Mutating a nanobody against an actinomycete glutaredoxin-domain protein

The target is a glutaredoxin domain-containing protein from Actinomycetes, possibly just one domain of the full protein.

Target sequence: MVAPRMRTVPVAIYGHRWCGITQLIRRALDRAGIGYDYVDLDEHPSVYSRLEALTSGRLRTPVVHIDGEWLMEPSLRQVQAVLARHGVRL

The binder is a nanobody, with this starting sequence: DVQLVESGGGLVHPGGSLRLSCAASGRTSSIVTMGWFRQAPGKDREFVAAIDLLTDKTYYADSVQGRFTISRDNDKNSVYLQMNSLKPEDTAVYYCAAARGPHLRRHIRAVDYWGRGTQVTVSS

A model of the two together, with the target as the first chain:
């Protein structure tokens, strides 16, 4: 068995502080020692507006970006699966 | 698709200033980060500066922090790099870069579109 290779992967999360799924994902990343950028959409309405435009009004939060992949309203399992494809375990 | 065109390069004495411009055209709606990389003769292309078009947050390489300023103009799909206090070590081809994700500064592989480059030469 080949030992998994640890690597840093860039993660960004765009969400609301009141959103349970957003905070669940953040907590999981924090416990795993994985760095991420977090944007609170209530504190940054211009970011919210730009994401609405990018998604043609179909924005579903949270939005998570992982090393080239955009995820809209992902479950923690979906986040884990994408991270695993990039060599990172939660 | 997306085309990036740089301008503003040239020859300048040490301590001088230049302002680079990069105009993006084509299918630009998916671009969320723009920035600048540079390549000196015999060296790898390295990150210089980036601006996140969603958040307006700016990022700089340590070697240019405090001397270079990146800015943008929404109306023209353009980014600018104001370069002050130029040093001979800043001599390089400067490339405009754009990405469809927010982490252009983290990995050169995150760049989706490159410009052709503009030469900056800092010499006595």
């Amino acid at each position: 068995m080949v030992a998994p290779r640890m690597r840093t992967v860039p993660v960004a999360i765009y969400g609301h502080r009141w959103c349970g799924i957003t905070q669940l994902i953040r907590r999981a990343l924090d416990r795993a020692g994985i760095g991420y950028d977090y944007v609170d959409l209530d504190e940054h309405p211009s970011v919210y507006s730009r994401l609405e435009a990018l998604t043609s009004g179909r924005l579903r939060t949270p939005v998570v970006h992982i090393d080239g992949e955009w995820l809209m309203e992902p479950s923690l399992r979906q986040v884990q699966a994408v991270l695993a494809r990039h060599g990172v375990r939660l | 698709d997306v085309q990036l065109v740089e301008s503003g390069g040239g020859l300048v004495h040490p301590g001088g200033s230049l302002r680079l411009s990069c105009a993006a055209s084509g299918r630009t709606s998916s671009i969320v980060t723009m920035g600048w990389f540079r390549q000196a003769p015999g060296k790898d292309r390295e990150f210089v500066a980036a601006i996140d078009l969603l958040t307006d947050k700016t990022y700089y390489a340590d070697s240019v922090q405090g001397r270079f300023t990146i800015s943008r103009d929404n109306d023209k799909n353009s980014v600018y790099l104001q370069m002050n206090s130029l040093k001979p070590e800043d001599t390089a081809v400067y490339y405009c870069a754009a990405a469809r994700g927010p982490h252009l500064r983290r990995h050169i592989r995150a760049v989706d579109y490159w410009g052709r480059g503009t030469q900056v030469t800092v010499s006595s």

The site on the target spans helix residues V47, R50, L51 and L54, strand residues V11, A12, Y14, D37, V39, H65 and W70, and loop residues T8, P10, D67 and G68. Numbering runs sequentially along each chain and follows no antibody scheme.

Every structure and binding outcome here is a computational prediction, not a measurement. Each step mutates the parent sequence, meaning the best design so far, and is compared with it. All mutations are in the binder.

1. Q: Binder H103, in CDR3, rests against target P10, V11 and A12 and hydrogen bonds to D37. If H103F were made, would predicted binding suffer? A: Yes, it would suffer badly, and the parent stays. The variant has no reliable docked position. Phenylalanine keeps a flat ring but lacks histidine's nitrogens, so the lost bond to target D37 is a likely cause.

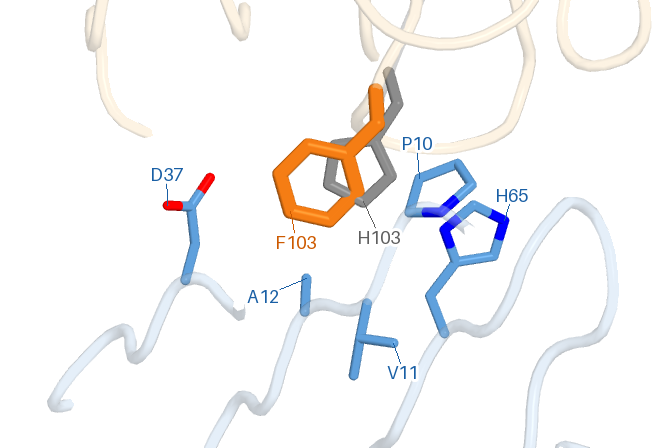
Binder H103F beside target P10, V11, A12, D37 and H65, with the old side chain gray, the new one orange and target residues blue. The close-ups each come from a single predicted structure, whose polar contacts are dashed; only those that persist from model to model count as bonds in the text.

2. Q: Binder G101, in CDR3, only brushes target H65 and W70. Can you tell me whether G101D damages the modelled interface? A: Yes, binding likely suffers greatly, so the mutation is dropped. No dependable complex emerges. Glycine has no side chain and permits unusual backbone angles, and the loop may need that small size or freedom here.

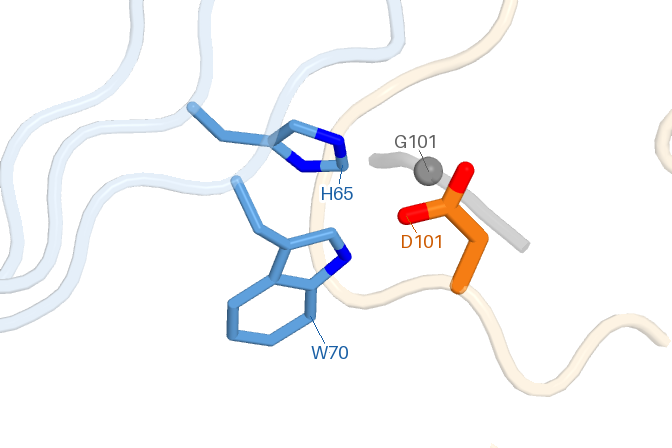
Binder G101D with target H65 and W70.

3. Q: Binder V32, in CDR1, lies against target W70, and binder T55, in CDR2, against target V47. Put plainly, does V32I+T55F help or harm predicted binding? A: It harms it severely, and neither mutation is kept. The binder's placement becomes uncertain. Both side chains grow and could crowd existing contacts, but the blame cannot be divided between them.

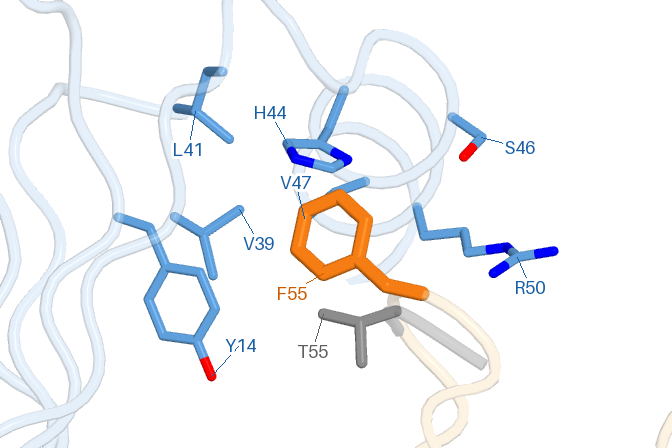
Binder T55F laid onto the parent's pose, near target Y14, V39, H44, V47 and R50.

4. Q: Binder R100, in CDR3, makes a backbone hydrogen bond with target W70. Would predicted binding suffer with R100N? A: Yes, by a wide margin, and the parent stands. The variant cannot be docked with any certainty. A backbone bond does not itself require arginine, so the contacts leave this unexplained. The side chain's length or positive charge may support the loop.

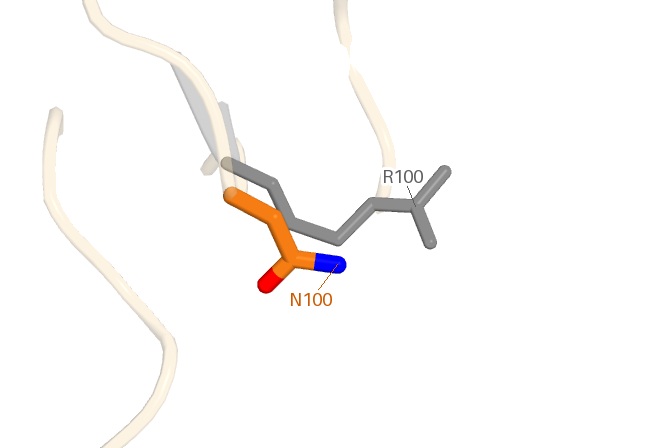
Binder R100N, with no target residue near enough to be drawn.

5. Q: Binder S29, in CDR1, grazes target L54, while binder H107, in CDR3, rests on target P10. Could you say whether S29F+H107F damages the modelled interface? A: Yes, binding likely suffers, and the pair is discarded. No trustworthy arrangement is found. Aromatic rings often suit leucine and proline neighbours, but one or both of these may be too bulky or too nonpolar for the spot.

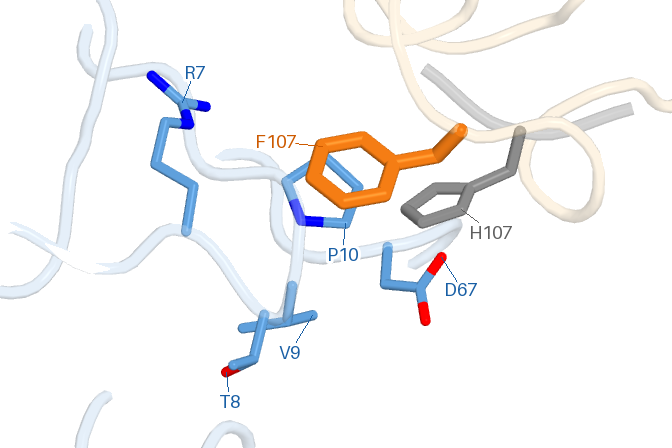
Binder H107F near target R7, T8, V9, P10 and D67.

6. Q: Binder S29 and S30 both make only glancing contact with target L54. Does S29V+S30D help or harm predicted binding? A: It harms it greatly, so both serines stay. The docking is too uncertain to yield contacts. A charge beside the target's leucine could be costly, as could a branched valine in the loop, but this step cannot separate the two.

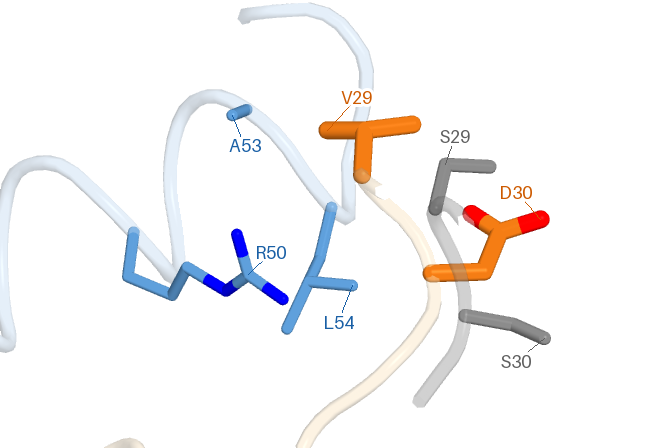
Binder S29V+S30D near target R50, A53 and L54.

7. Q: The binder's own L54, in CDR2, nestles against target Y14 and L51 and makes a backbone hydrogen bond with R50. If L54I were made, would predicted binding suffer? A: Yes, it would fall sharply, and leucine is retained. The variant settles into no convincing position. Isoleucine is just as large and hydrophobic but branches nearer the backbone, which suggests that this patch selects for shape.

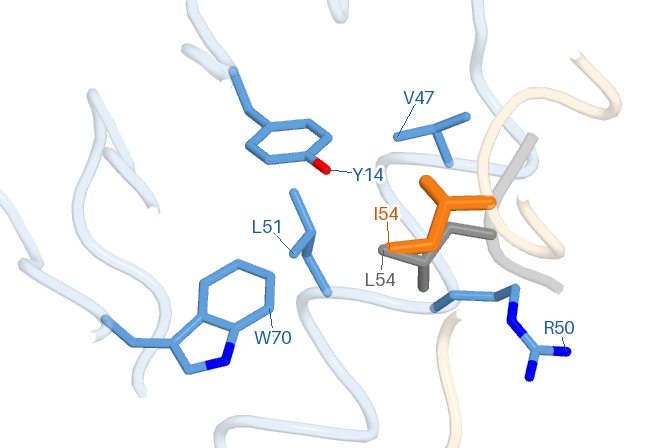
Binder L54I among target Y14, V47, R50, L51 and W70.

8. Q: Binder S29 skims target L54, and binder R100 has its backbone bond with target W70. Can you tell whether S29H+R100K damages the modelled interface? A: No, it likely benefits binding, and the double mutant becomes the parent sequence. H29 still only skims target L54, and K100 keeps the backbone bond, so the contacts do not explain the gain. Neither mutation can take sole credit. Unlike the asparagine of step 4, lysine remains long and positive, which may be why it is tolerated.

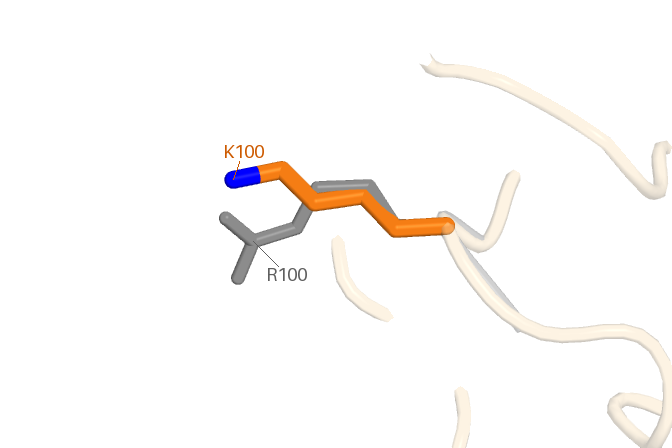
Binder R100K, with no target residue close enough to appear.

9. Q: Binder S30 is in light contact with target L54. In plain terms, does S30G help or harm predicted binding? A: It helps, and S30G joins the parent sequence. G30 touches the same leucine just as lightly. With no new contact to account for the gain, one possibility is that glycine lets CDR1 take a more comfortable backbone shape.

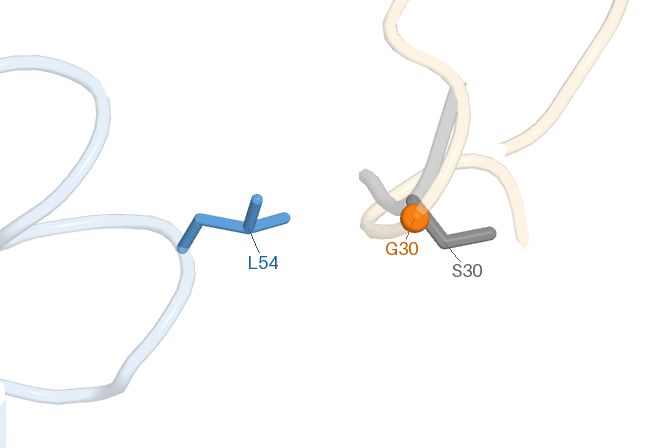
Binder S30G with target L54.

10. Q: In the current parent, binder L53 of CDR2 just reaches target R50. If L53I were made, would predicted binding suffer? A: Yes, heavily, so the parent is unchanged. I53 makes a backbone hydrogen bond with target R50, while far along the chain binder H107 loses its contact with target P10. These changes do not readily explain so large a drop. Branching near the backbone may disturb how the loops sit.

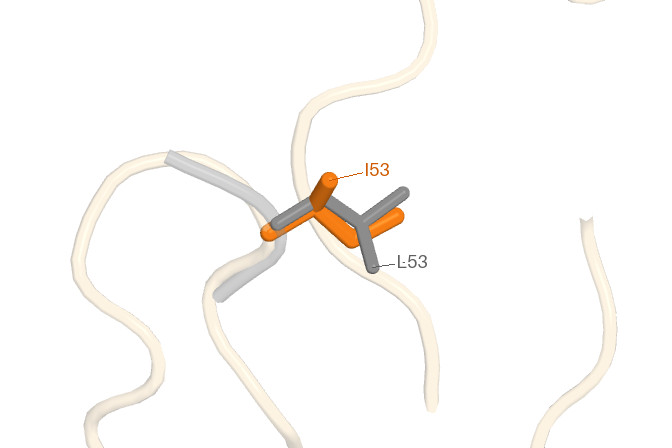
Binder L53I, with no target residue within drawing range.

11. Q: Binder L54 now fits against target Y14, R50 and L51 and retains its backbone bond with R50. Would you say L54D damages the modelled interface? A: Yes, binding likely suffers a great deal, and the mutation is set aside. No credible docked structure results. Aspartate might in principle pair with the target's arginine, but it puts a charge on a largely hydrophobic patch. Together with step 7, this points to a need for both leucine's nonpolar surface and its shape.

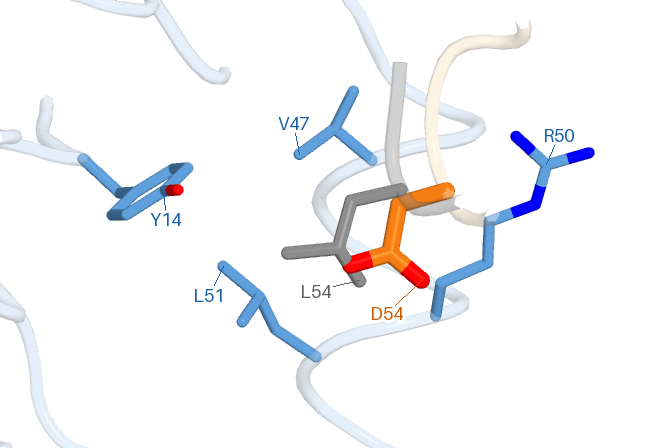
Binder L54D overlaid on the parent's pose, with target Y14, V47, R50 and L51.

12. Q: Binder G101 sits at the edge of contact with target H65 and W70. Does G101S help or harm predicted binding? A: It harms it greatly, and glycine stays. S101 brushes target H65 but no longer W70. Further along CDR3, binder R106 loses a salt bridge to target D37 and binder H107 leaves target P10. Since this neutral residue fares poorly as aspartate did, even a small side chain seems enough to unsettle the loop.

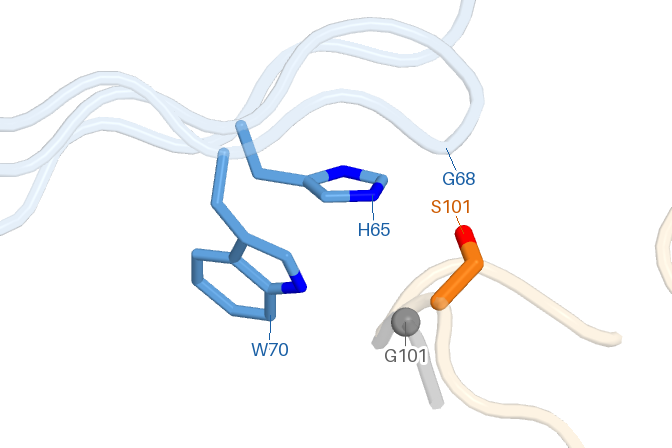
Binder G101S near target H65, G68 and W70.

13. Q: Binder H103 still lies on target P10, V11 and A12 and bonds to D37. Would predicted binding suffer with H103Y? A: Yes, drastically, and the parent is kept. The variant's position on the target is unresolved. Tyrosine can donate a hydrogen bond, unlike phenylalanine, but from the tip of a longer side chain. The site probably needs a compact ring with its donor where histidine puts it.

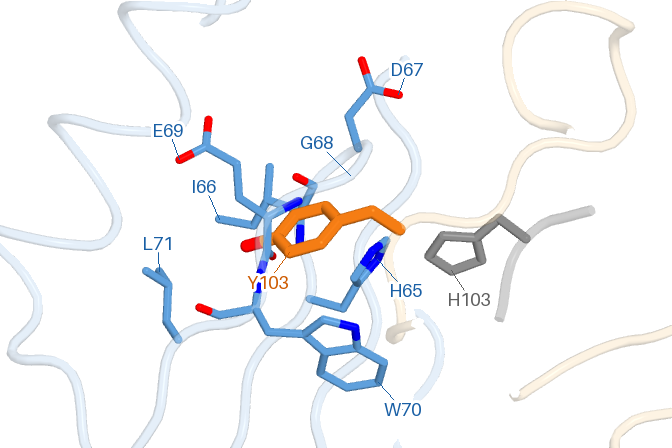
Binder H103Y laid onto the parent's pose, with target residues H65 through L71.

14. Q: Binder A110, in CDR3, has no consistent contact with the target. Can you tell me whether A110L damages the modelled interface? A: No, it likely benefits binding, and A110L is carried forward. L110 lightly touches target P10, D67 and G68, so its longer nonpolar side chain may fill space at the rim. Binder R106 loses its salt bridge to target D37, and binder H107 its contact with target P10. Both contacts therefore seem dispensable, and their loss alone is unlikely to explain step 12.

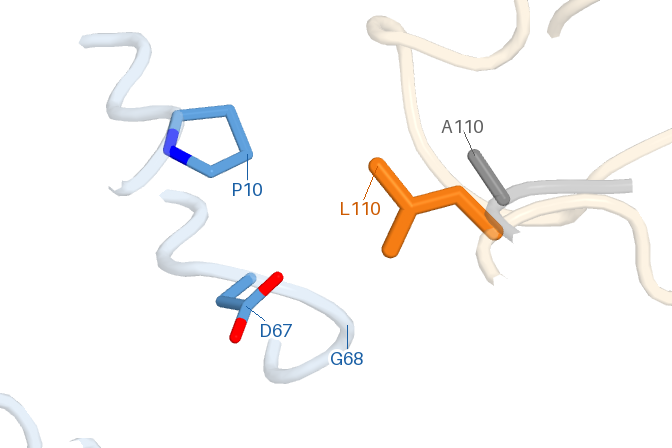
Binder A110L with target P10, D67 and G68.

15. Q: Binder K100 holds the backbone hydrogen bond with target W70. Simply put, does K100Y help or harm predicted binding? A: It harms it severely, so lysine remains. No well-defined complex is obtained. Arginine and lysine are tolerated here while asparagine and tyrosine are not, suggesting a preference for a long, flexible, positive side chain, though the contacts do not show why.

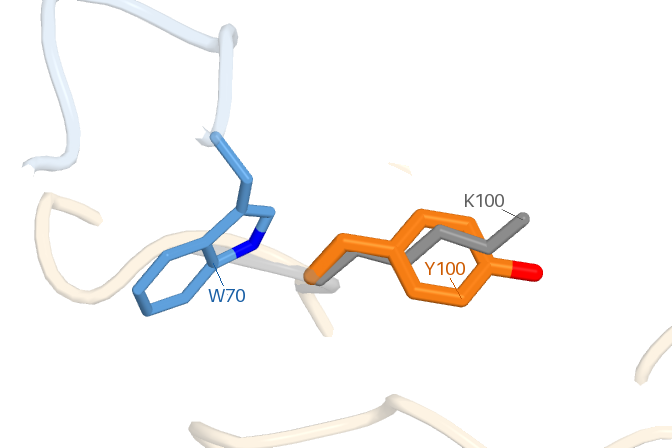
Binder K100Y overlaid on the parent's pose, with target W70.

16. Q: Binder R106, in CDR3, now only grazes target T8 and P10. If R106Y were made, would predicted binding suffer? A: No, it would hold about steady, and without a clear gain the parent stays. Y106 settles against target P10, as aromatic rings often do with proline. The closer contact may simply offset whatever arginine contributes at this edge of the site.

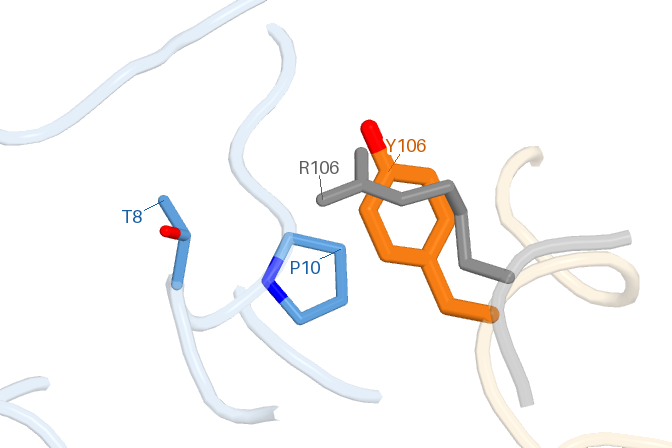
Binder R106Y with target T8 and P10.

17. Q: Binder H103 covers target P10, V11 and A12 and bonds to D37, while binder R106 skims target T8 and P10. Could you say whether H103N+R106L damages the modelled interface? A: Yes, binding likely suffers badly, and neither mutation is adopted. The binder finds no reliable placement. H103N is the likelier cause, given steps 1, 13 and 16, because asparagine can hydrogen bond but has no ring to lay on the target. R106L is not tested alone, however, and may contribute.

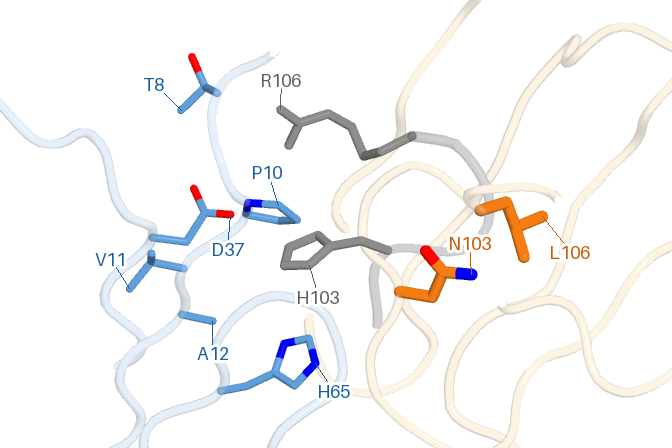
Binder H103N+R106L near target T8, P10, V11, A12, D37 and H65.

18. Q: Binder R109, in CDR3, forms a salt bridge with target D67. Does R109N help or harm predicted binding? A: It harms it, and arginine is retained. N109 makes no lasting contact with the target. Being shorter and uncharged, asparagine cannot form the salt bridge, which probably accounts for the decline.

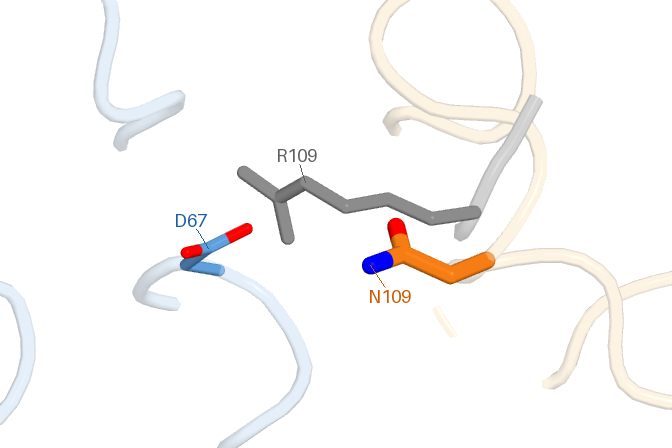
Binder R109N with target D67.

19. Q: Binder G101 remains in faint contact with target H65 and W70. If G101K were made, would predicted binding suffer? A: Yes, it would drop steeply, and the parent stands. The variant lacks a dependable docked position. Negative, neutral and positive replacements all cost heavily here, so limited room or backbone geometry is a better explanation than charge.

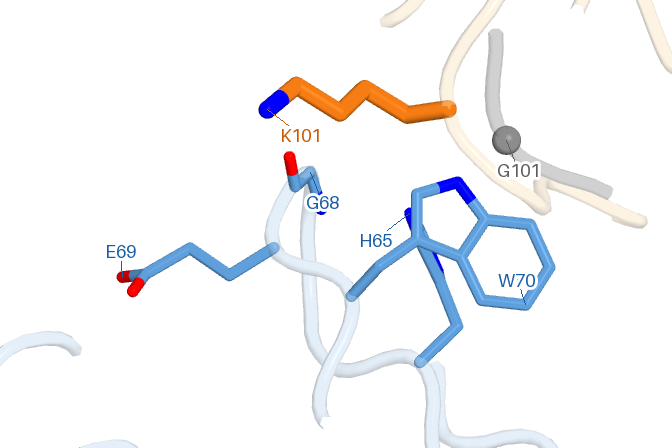
Binder G101K laid onto the parent's pose, near target H65, G68, E69 and W70.

The best design overall is the one from step 14, carrying S29H+S30G+R100K+A110L. It is predicted to bind far better than the starting nanobody, and its interface is modelled with confidence.

Final sequence: DVQLVESGGGLVHPGGSLRLSCAASGRTHGIVTMGWFRQAPGKDREFVAAIDLLTDKTYYADSVQGRFTISRDNDKNSVYLQMNSLKPEDTAVYYCAAAKGPHLRRHIRLVDYWGRGTQVTVSS

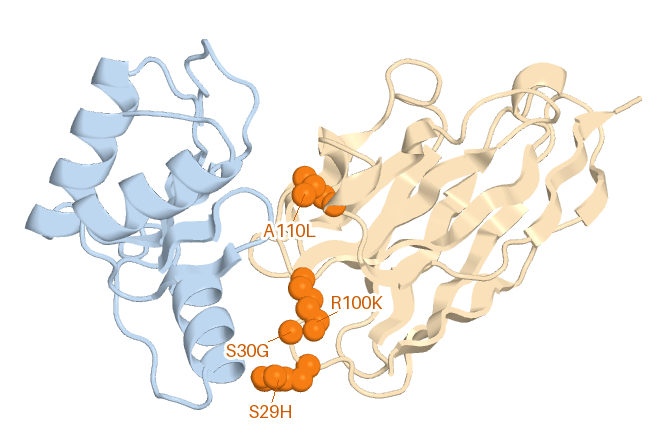
The whole final complex, with the target pale blue, the binder pale orange and the side chains that differ from the start as orange spheres.

On the target's helical side, the predictions favor a leucine at binder position 54, fitted against target Y14, R50 and L51 with a backbone bond to R50. Beside it, binder T55 rests on target V47 and binder D56 forms a salt bridge with target R50, though neither is tested alone. Binder R72, in the framework, puts a like charge near that same arginine, with an untested effect.

Across the strands, the predictions favor a long positive residue at binder position 100, where a backbone bond reaches target W70, and glycine at 101. These lead into binder P102, never mutated, which lies on target H65 and W70. Position 103 is best served by histidine, combining a compact ring on target P10, V11 and A12 with a hydrogen bond to D37. Near the target's loops, arginine at binder 109 pairs with target D67, and leucine is preferred to alanine at binder 110.

The predicted gains come from residues with light or backbone contacts, including glycine at binder 30 and the inseparable S29H+R100K pair. The predictions argue against adding a side chain at binder 101, exchanging the histidine at 103, removing the positive charge at 100 or 109, or putting aspartate at 54. Even the modest swap of leucine for isoleucine is best avoided at binder 53 and 54.